# Redesigning a minibinder against a TPM domain-containing protein

## The starting design

The target is a TPM domain-containing protein from Bacteroidota, possibly a single domain of it, and the binder has 66 residues.

Target sequence: MAEKLFSPEQKKEIVSAIQRAETMTSGEIQVHIENTCKGDVLDRAAEVFESLKMYQTKDRNGVLIYLAVKDQKFAILGDAGINSKVPNGFWEDTKNLMAGFFRQGKFSQGLIEGIQHAGCQLSTHFPYDAEGDQNELSDEISFG

Starting binder: MTDEEKLKLAYEFLKEHREEFEKLAKKNGVSFDRVVRFVARRALTSPSPEIFKLTAFLFLDNVYYQ

Structure prediction before any mutation:
Amino acid sequence: MAEKLFSPEQKKEIVSAIQRAETMTSGEIQVHIENTCKGDVLDRAAEVFESLKMYQTKDRNGVLIYLAVKDQKFAILGDAGINSKVPNGFWEDTKNLMAGFFRQGKFSQGLIEGIQHAGCQLSTHFPYDAEGDQNELSDEISFG
Amino acid sequence: MTDEEKLKLAYEFLKEHREEFEKLAKKNGVSFDRVVRFVARRALTSPSPEIFKLTAFLFLDNVYYQ
Repeated sequence: MAEKLFSPEQKKEIVSAIQRAETMTSGEIQVHIENTCKGDVLDRAAEVFESLKMYQTKDRNGVLIYLAVKDQKFAILGDAGINSKVPNGFWEDTKNLMAGFFRQGKFSQGLIEGIQHAGCQLSTHFPYDAEGDQNELSDEISFG
Repeated sequence: MTDEEKLKLAYEFLKEHREEFEKLAKKNGVSFDRVVRFVARRALTSPSPEIFKLTAFLFLDNVYYQ
């Protein structure tokens, strides 16, 4: 299973990256990792988004990072609260950064760096509000 | 609901929110047809019409990293 590709320490580092990114932005980041993605990666990522109930945030600010390791596919899905405010090509640099690591087989590094970059980019449009923000989604990695 | 009823729901929702979906397509650099196929898929697979309407606006480019 895809979870076997990550050491306990690597999984802990990825969770820590999510937690750090969520101190920069009101956006809620969740990661899903599986080996294979039959069919369209965006359709599968949307199914995962639904199954994780990521649509339930108050501000519709969930962000899913989806990785299919063996099929060499990944996607970033933002909920309506994200998509309505960000410009064209918002995820381009984050995707290119992650793709560079993934091509080298550096999956945990790619996720950690990608999450940090995404949090930084989100912070300009969705700044963290310590008084109003609640963590609404799990920070734990979802494995398929 | 039958698949036919789910697809009808999708097309009615696309018509009702046409300008929003056109903007989503442009923002993500994809054709409107790609958005239509995505929305239709959400309607066919979503657990309920309410959840379908919440997830119909999810959209991002996929990336291969070979």

The binder's second and third helices lie against the target surface around Ala46, Glu50 and Tyr55, while Lys27, in its first helix, reaches the backbone of target Asn83 and Val86. A strand near the binder's C-terminus pairs with the target strand running from Gln72 to Gly78. Just beyond it, binder Tyr65 sits among target Phe74, Phe102 and Phe107.

All structures and binding changes here are computed by modelling each variant, not measured. Each round makes its substitutions in the running best, initially the starting design.

## Round 1: Y64D, Y65W and Q66N

Against the target, this variant is predicted to perform better than the running best. Trp65 keeps the aromatic contacts of Tyr65, gives up a hydrogen bond to the backbone of target Val69, and reaches target Leu67. Asp64 packs on target Lys73 as tyrosine did, now with a complementary charge, and Asn66 adds a hydrogen bond to target Gln72. The larger ring may fill its pocket better, but the credit cannot be divided. All three substitutions are carried forward.

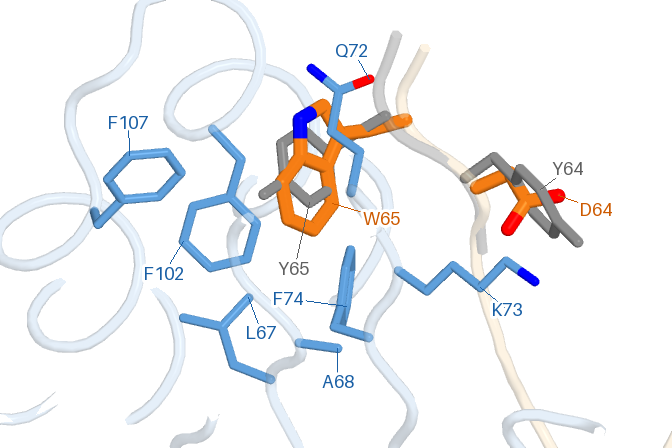
Y65W and Y64D near target Leu67, Lys73, Phe74 and Phe102, with old side chains gray, new ones orange and target residues blue. Each close-up shows one of several predicted models, with close polar atoms joined by dashes; only those that persist from model to model count as bonds in the text.

## Round 2: F59E, D61H and N62S

This variant behaves in the model as a greatly improved binder. In the binder's strand, Glu59 preserves backbone pairing with target Gly78 and hydrogen-bonds to target Trp91, on which phenylalanine only packed. His61 gives up a salt bridge to target Lys95 but still packs there and on Trp91. The smaller Ser62 lets go of target Val41. A polar residue may suit the surroundings of position 59 better, and all three substitutions are kept.

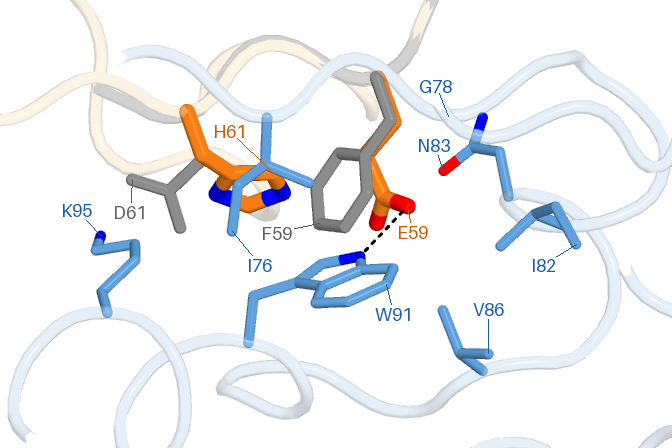
F59E and D61H beside target Ile76, Gly78, Asn83, Trp91 and Lys95.

## Round 3: S46A, L54F and E59G

There is reason to expect that these substitutions make binding much weaker. Ala46 lacks the hydroxyl that bonded to target Glu50. Gly59 retains backbone pairing but loses contact with target Asn83 and Trp91, and its flexibility may loosen the strand. Phe54 reproduces leucine's contacts with target Tyr55 and Arg60. The running best stands.

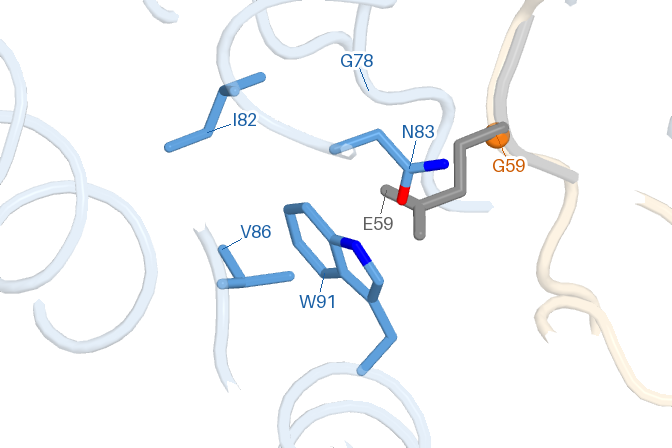
E59G near target Gly78, Asn83 and Trp91.

## Round 4: I51D, E59F and W65Y

If these substitutions are introduced, the predicted verdict is severe impairment. Asp51 hydrogen-bonds to target Tyr55, but replaces isoleucine's packing with a negative charge close to target Glu50, a likely repulsion. Phe59 cannot make glutamate's hydrogen bond to target Trp91, while Tyr65 keeps most of tryptophan's contacts. None is retained.

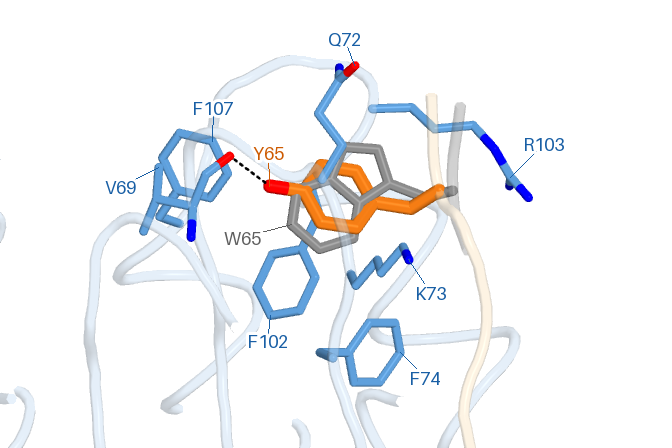
W65Y among target Val69, Phe74, Phe102 and Phe107.

## Round 5: F38Y, L54F and W65L

This variant is predicted to perform far worse than the running best. Tyr38 still packs on target Ala46, and Phe54 on target Tyr55 and Arg60. The clearest difference is at Leu65, which loses target Leu67, Val69, Lys73 and Phe107. Leucine may be too small for this pocket, though it is not tested alone.

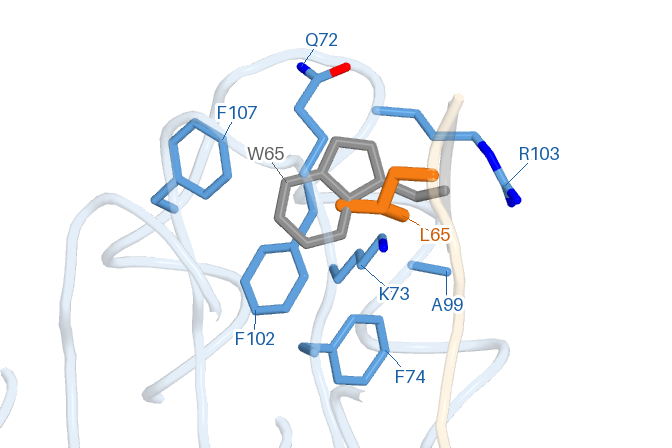
W65L beside target Phe74, Ala99, Phe102 and Phe107.

## Round 6: F38K, R41H and T55R

The modelled variant behaves as a badly compromised binder. It cannot be placed reliably on the target, so only the old contacts can guide us. Binder Phe38 packed on target Ala46, Arg41 on target Asp43, and Thr55 on target Phe49, Glu50 and Tyr55. Long, charged side chains at 38 and 55 may fit these close contacts poorly.

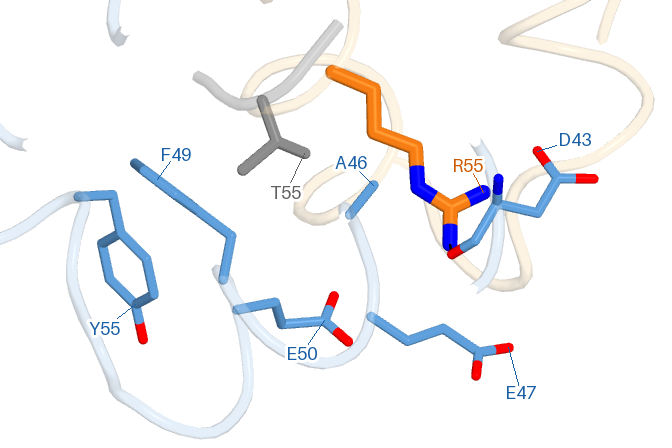
T55R near target Phe49, Glu50 and Tyr55.

## Round 7: K27G, L58V and V63L

Here binding is expected to become much weaker, and no dependable complex emerges. Glycine removes the binder lysine that bonded to target Asn83 and Val86. Valine shortens the side chain that lay on target Phe49, and leucine enlarges the one against target Phe74 and Lys95. Any of these could be responsible.

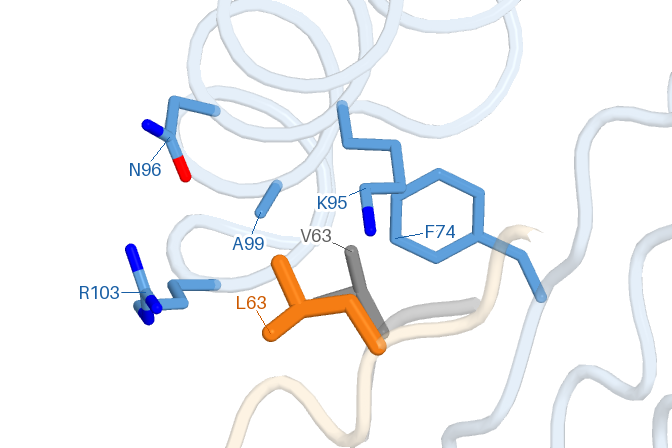
V63L near target Phe74, Lys95 and Ala99.

## Round 8: N28S

With N28S, the predicted verdict is improvement. Neither asparagine nor serine makes steady contact with the target from this position in the first helix. Neighbouring Lys27 shifts its packing from target Val86 and Asn88 to Asn83, and binder Phe57 regains a backbone hydrogen bond to Asn83. The benefit is presumably indirect, through a small adjustment in how the binder sits. Ser28 joins the running best.

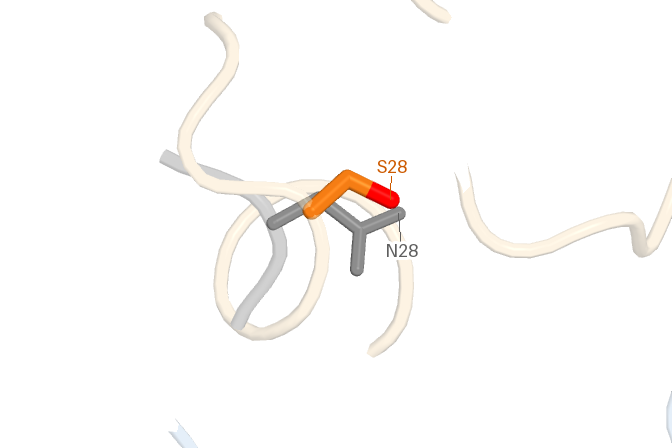
N28S, with no target residue close enough to be drawn.

## Round 9: L58H

Against the target, the L58H variant is predicted to perform worse than the running best. Leucine packed on target Phe49 and Asp79. Histidine keeps Phe49, touches target Leu77 and hydrogen-bonds to the backbone of target Gly78, but binder Glu59 loses its own backbone bond to Gly78. The new bond seems to come at the expense of strand pairing, so Leu58 stays.

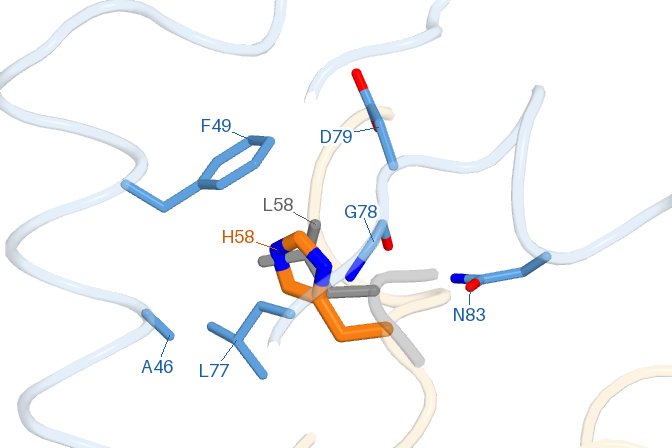
L58H beside target Phe49, Leu77, Gly78 and Asp79.

## Round 10: K15E, R41K and E59F

In the model, this variant is a severely compromised binder. Position 15 has no steady target contact before or after, and Lys41 packs on target Asp43 as arginine did. Phe59 spreads onto target Gly78, Val86 and Trp91, while binder Lys27 and His61 lose packing on target Asn83 and Ile76, respectively. The ring may be unsettling nearby contacts.

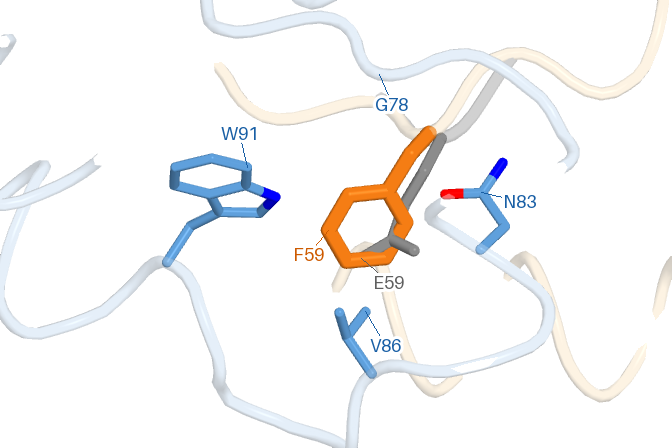
E59F among target Gly78, Asn83, Val86 and Trp91.

## Round 11: H61A, S62I and W65F

These substitutions are expected to weaken binding greatly. Ala61 keeps its backbone pairing but gives up histidine's packing on target Ile76, Trp91 and Lys95. Phe65 occupies tryptophan's pocket without its hydrogen bonds to target Phe102 and Arg103. Ile62 adds contact with target Val41, which apparently does not compensate.

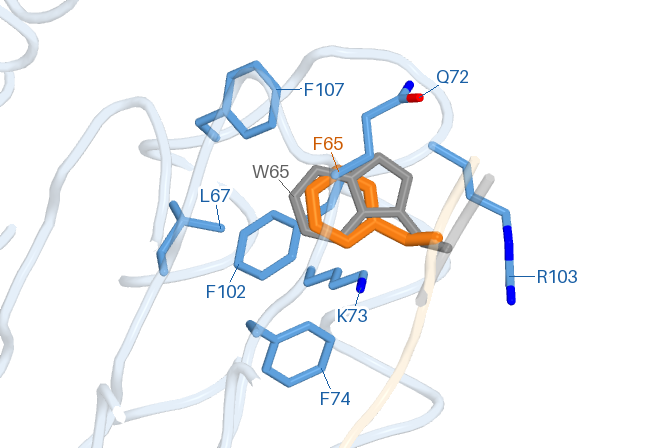
W65F among target Leu67, Phe74, Phe102 and Phe107.

## Round 12: E59N, H61W and D64H

For this combination, the computed verdict is severe impairment. Asn59 keeps glutamate's contacts but not its charge. Trp61 reaches target Gly89 and leaves target Lys95, and His64 packs on target Lys73 without a negative charge to match it. Losing two acidic groups may matter, but the contacts do not settle the cause.

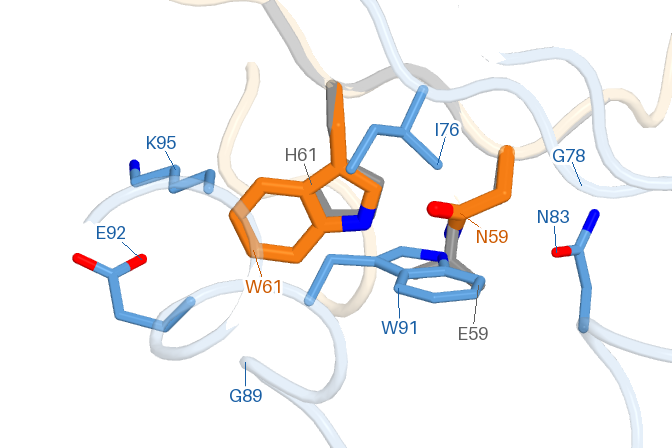
H61W and E59N near target Ile76, Asn83, Gly89, Trp91 and Lys95.

## Round 13: F38N, R42K and L58R

This variant is predicted to fare far worse than the running best, and its position on the target is uncertain. Binder Arg42 had formed a salt bridge with target Glu50 and a hydrogen bond to the backbone of target Asp43, which lysine might not reproduce. Asn38 and Arg58 replace hydrophobic side chains that rested on target Ala46 and Phe49, respectively, plausibly a greater disruption.

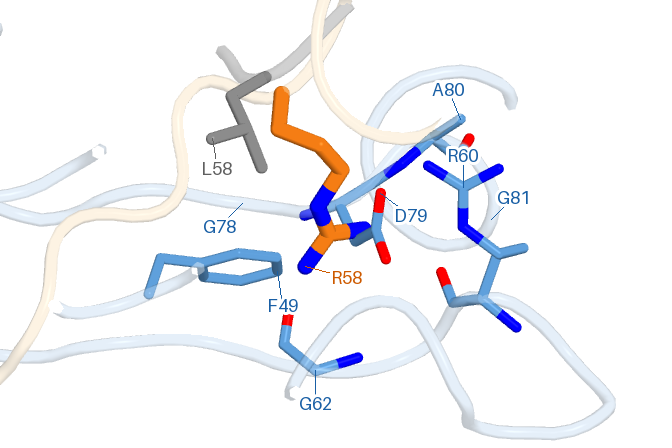
L58R near target Phe49, Arg60 and Asp79, with the variant laid onto the earlier design's pose.

## Round 14: L54F, L58I and V63L

The model treats this variant as a much poorer binder, although every residue stays hydrophobic. Phe54 keeps leucine's contacts, Ile58 trades target Asp79 for Leu77, and Leu63 additionally reaches target Ala99. Meanwhile, binder His61 loses packing on target Ile76, and Trp65 loses its hydrogen bond to target Phe102. Altered side-chain shapes may be displacing the strand.

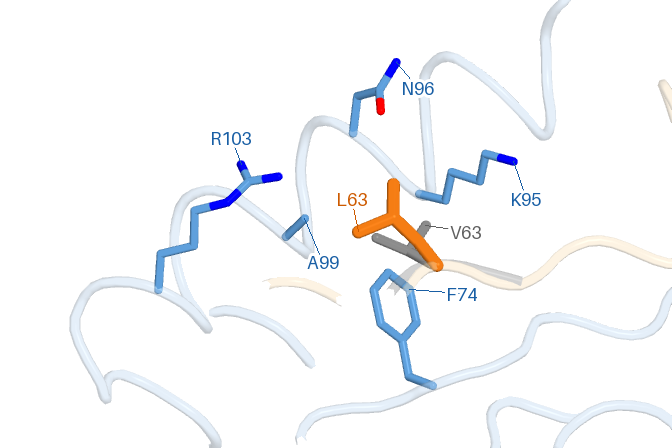
V63L beside target Phe74, Lys95 and Ala99.

## Round 15: E59F

There is reason to expect that E59F alone makes binding much weaker. Phenylalanine adds packing on target Gly78 and Trp91, but the contacts of binder Lys27 with the Asn83 side of the site thin out, and His61 again leaves target Ile76. Glutamate's earlier hydrogen bond to Trp91 is absent from the running best, so it cannot fully explain the preference. Charge or fit may matter more than added contact. This substitution could account for much of the loss in rounds 4 and 10, and its reverse for part of the gain in round 2.

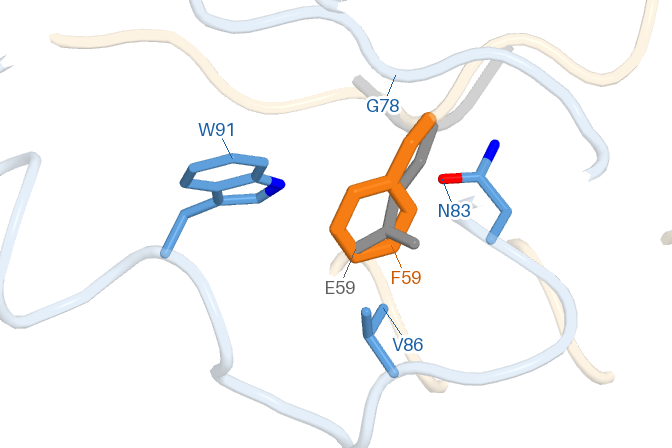
E59F beside target Gly78, Asn83, Val86 and Trp91.

## Round 16: P47D, I51L and F57Y

If these substitutions are introduced, the predicted verdict is essentially no change. Leu51 packs on target Glu50 and Tyr55 as isoleucine did, and Tyr57 keeps the backbone bond to target Asn83. Proline only grazed Glu50, whereas Asp47 gains a backbone hydrogen bond to it but brings a like charge close. These effects may cancel, and the running best is unchanged.

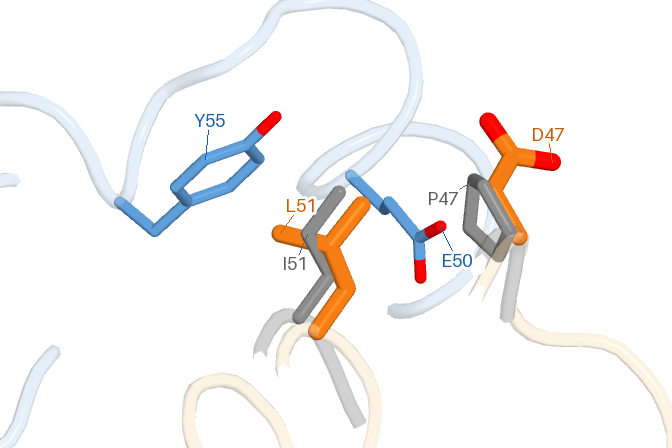
I51L and P47D near target Glu50 and Tyr55.

## Round 17: F38K

Against the target, the F38K variant is predicted to perform far worse than the running best, with no trustworthy bound arrangement. Phenylalanine's only steady target contact was Ala46, and nearby target Asp43 might seem to invite a lysine. The result suggests that the ring provides hydrophobic packing, or support for the binder's own fold, that lysine cannot. This substitution could by itself explain round 6.

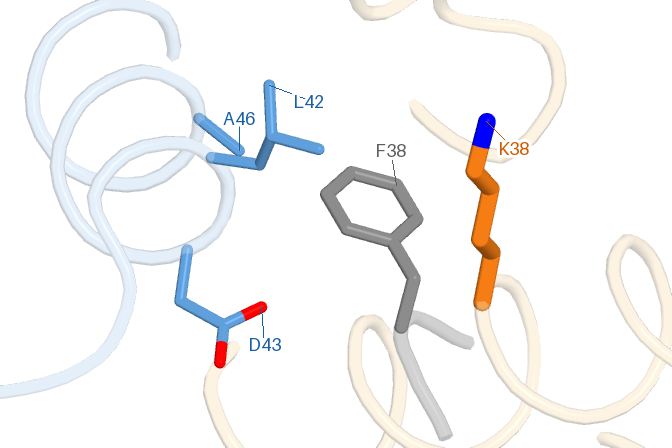
F38K beside target Leu42, Asp43 and Ala46.

## Round 18: K27A, R42E and D64M

This variant is modelled as a heavily compromised binder. Ala27 loses lysine's hydrogen bonds to the backbone of target Asn83 and Val86. Glu42 turns a salt bridge with target Glu50 into a meeting of like charges, and binder Ser46 also loses its bond to Glu50. Met64 still packs on target Lys73, but without a charge. Each change plausibly contributes.

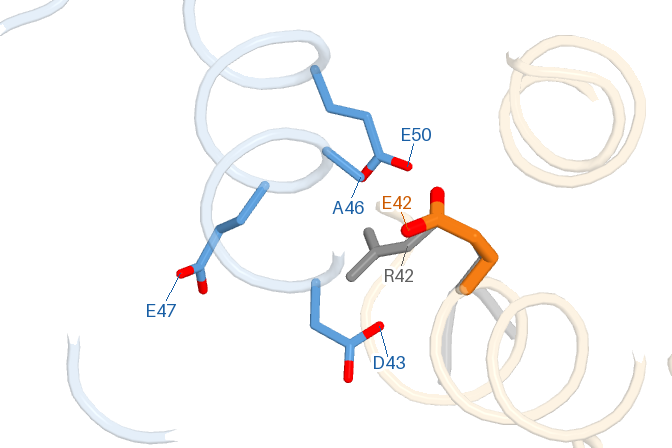
R42E near target Asp43, Ala46, Glu47 and Glu50.

## Round 19: L24F, R41L and L58S

These substitutions are expected to make binding much weaker, and the model finds no convincing placement. Phe24 enlarges a residue that only brushed target Asn83, Leu41 removes a positive charge beside target Asp43, and Ser58 is probably too small and polar to cover target Phe49 as leucine did. Their effects cannot be separated, and none is kept.

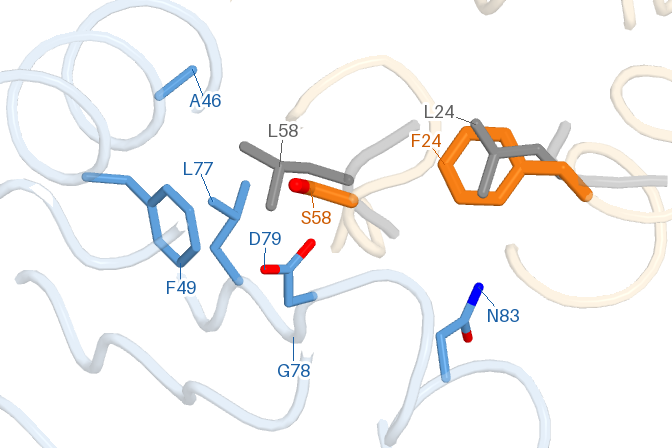
L58S and L24F near target Phe49, Leu77, Asp79 and Asn83.

## The final design

The best design overall comes from round 8 and carries N28S, F59E, D61H, N62S, Y64D, Y65W and Q66N. It is predicted to bind far better than the starting design, with a confidently modelled interface.

Final binder: MTDEEKLKLAYEFLKEHREEFEKLAKKSGVSFDRVVRFVARRALTSPSPEIFKLTAFLELHSVDWN

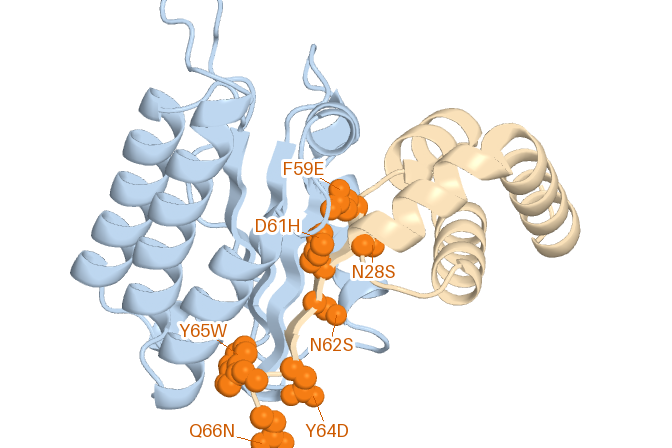
The whole final complex, with the target pale blue, the binder pale orange and side chains that differ from the start as orange spheres.

## What this target wants

The predictions favor a binder strand whose positions 59, 61 and 63 pair with target Gly78, Ile76 and Phe74. It ends in a large aromatic residue at 65, tryptophan in the best design, set among target Leu67, Phe74, Phe102 and Phe107. Histidine at 61, valine at 63 and aspartate at 64 are favored too, though all of these side-chain preferences rest on grouped substitutions.

Single substitutions give firmer evidence. Among binder positions, they favor glutamate over phenylalanine at 59, leucine over histidine at 58, phenylalanine over lysine at 38, and serine over asparagine at 28.

Along the binder's helices, the predictions also support Lys27 reaching target Asn83 and Val86, Arg42 and Ser46 engaging target Glu50, and an aliphatic residue at 51 against target Tyr55. They argue against acidic residues at 42 or 51, polar replacements at 38 or 58, and extra contacts gained at the cost of the strand's fit.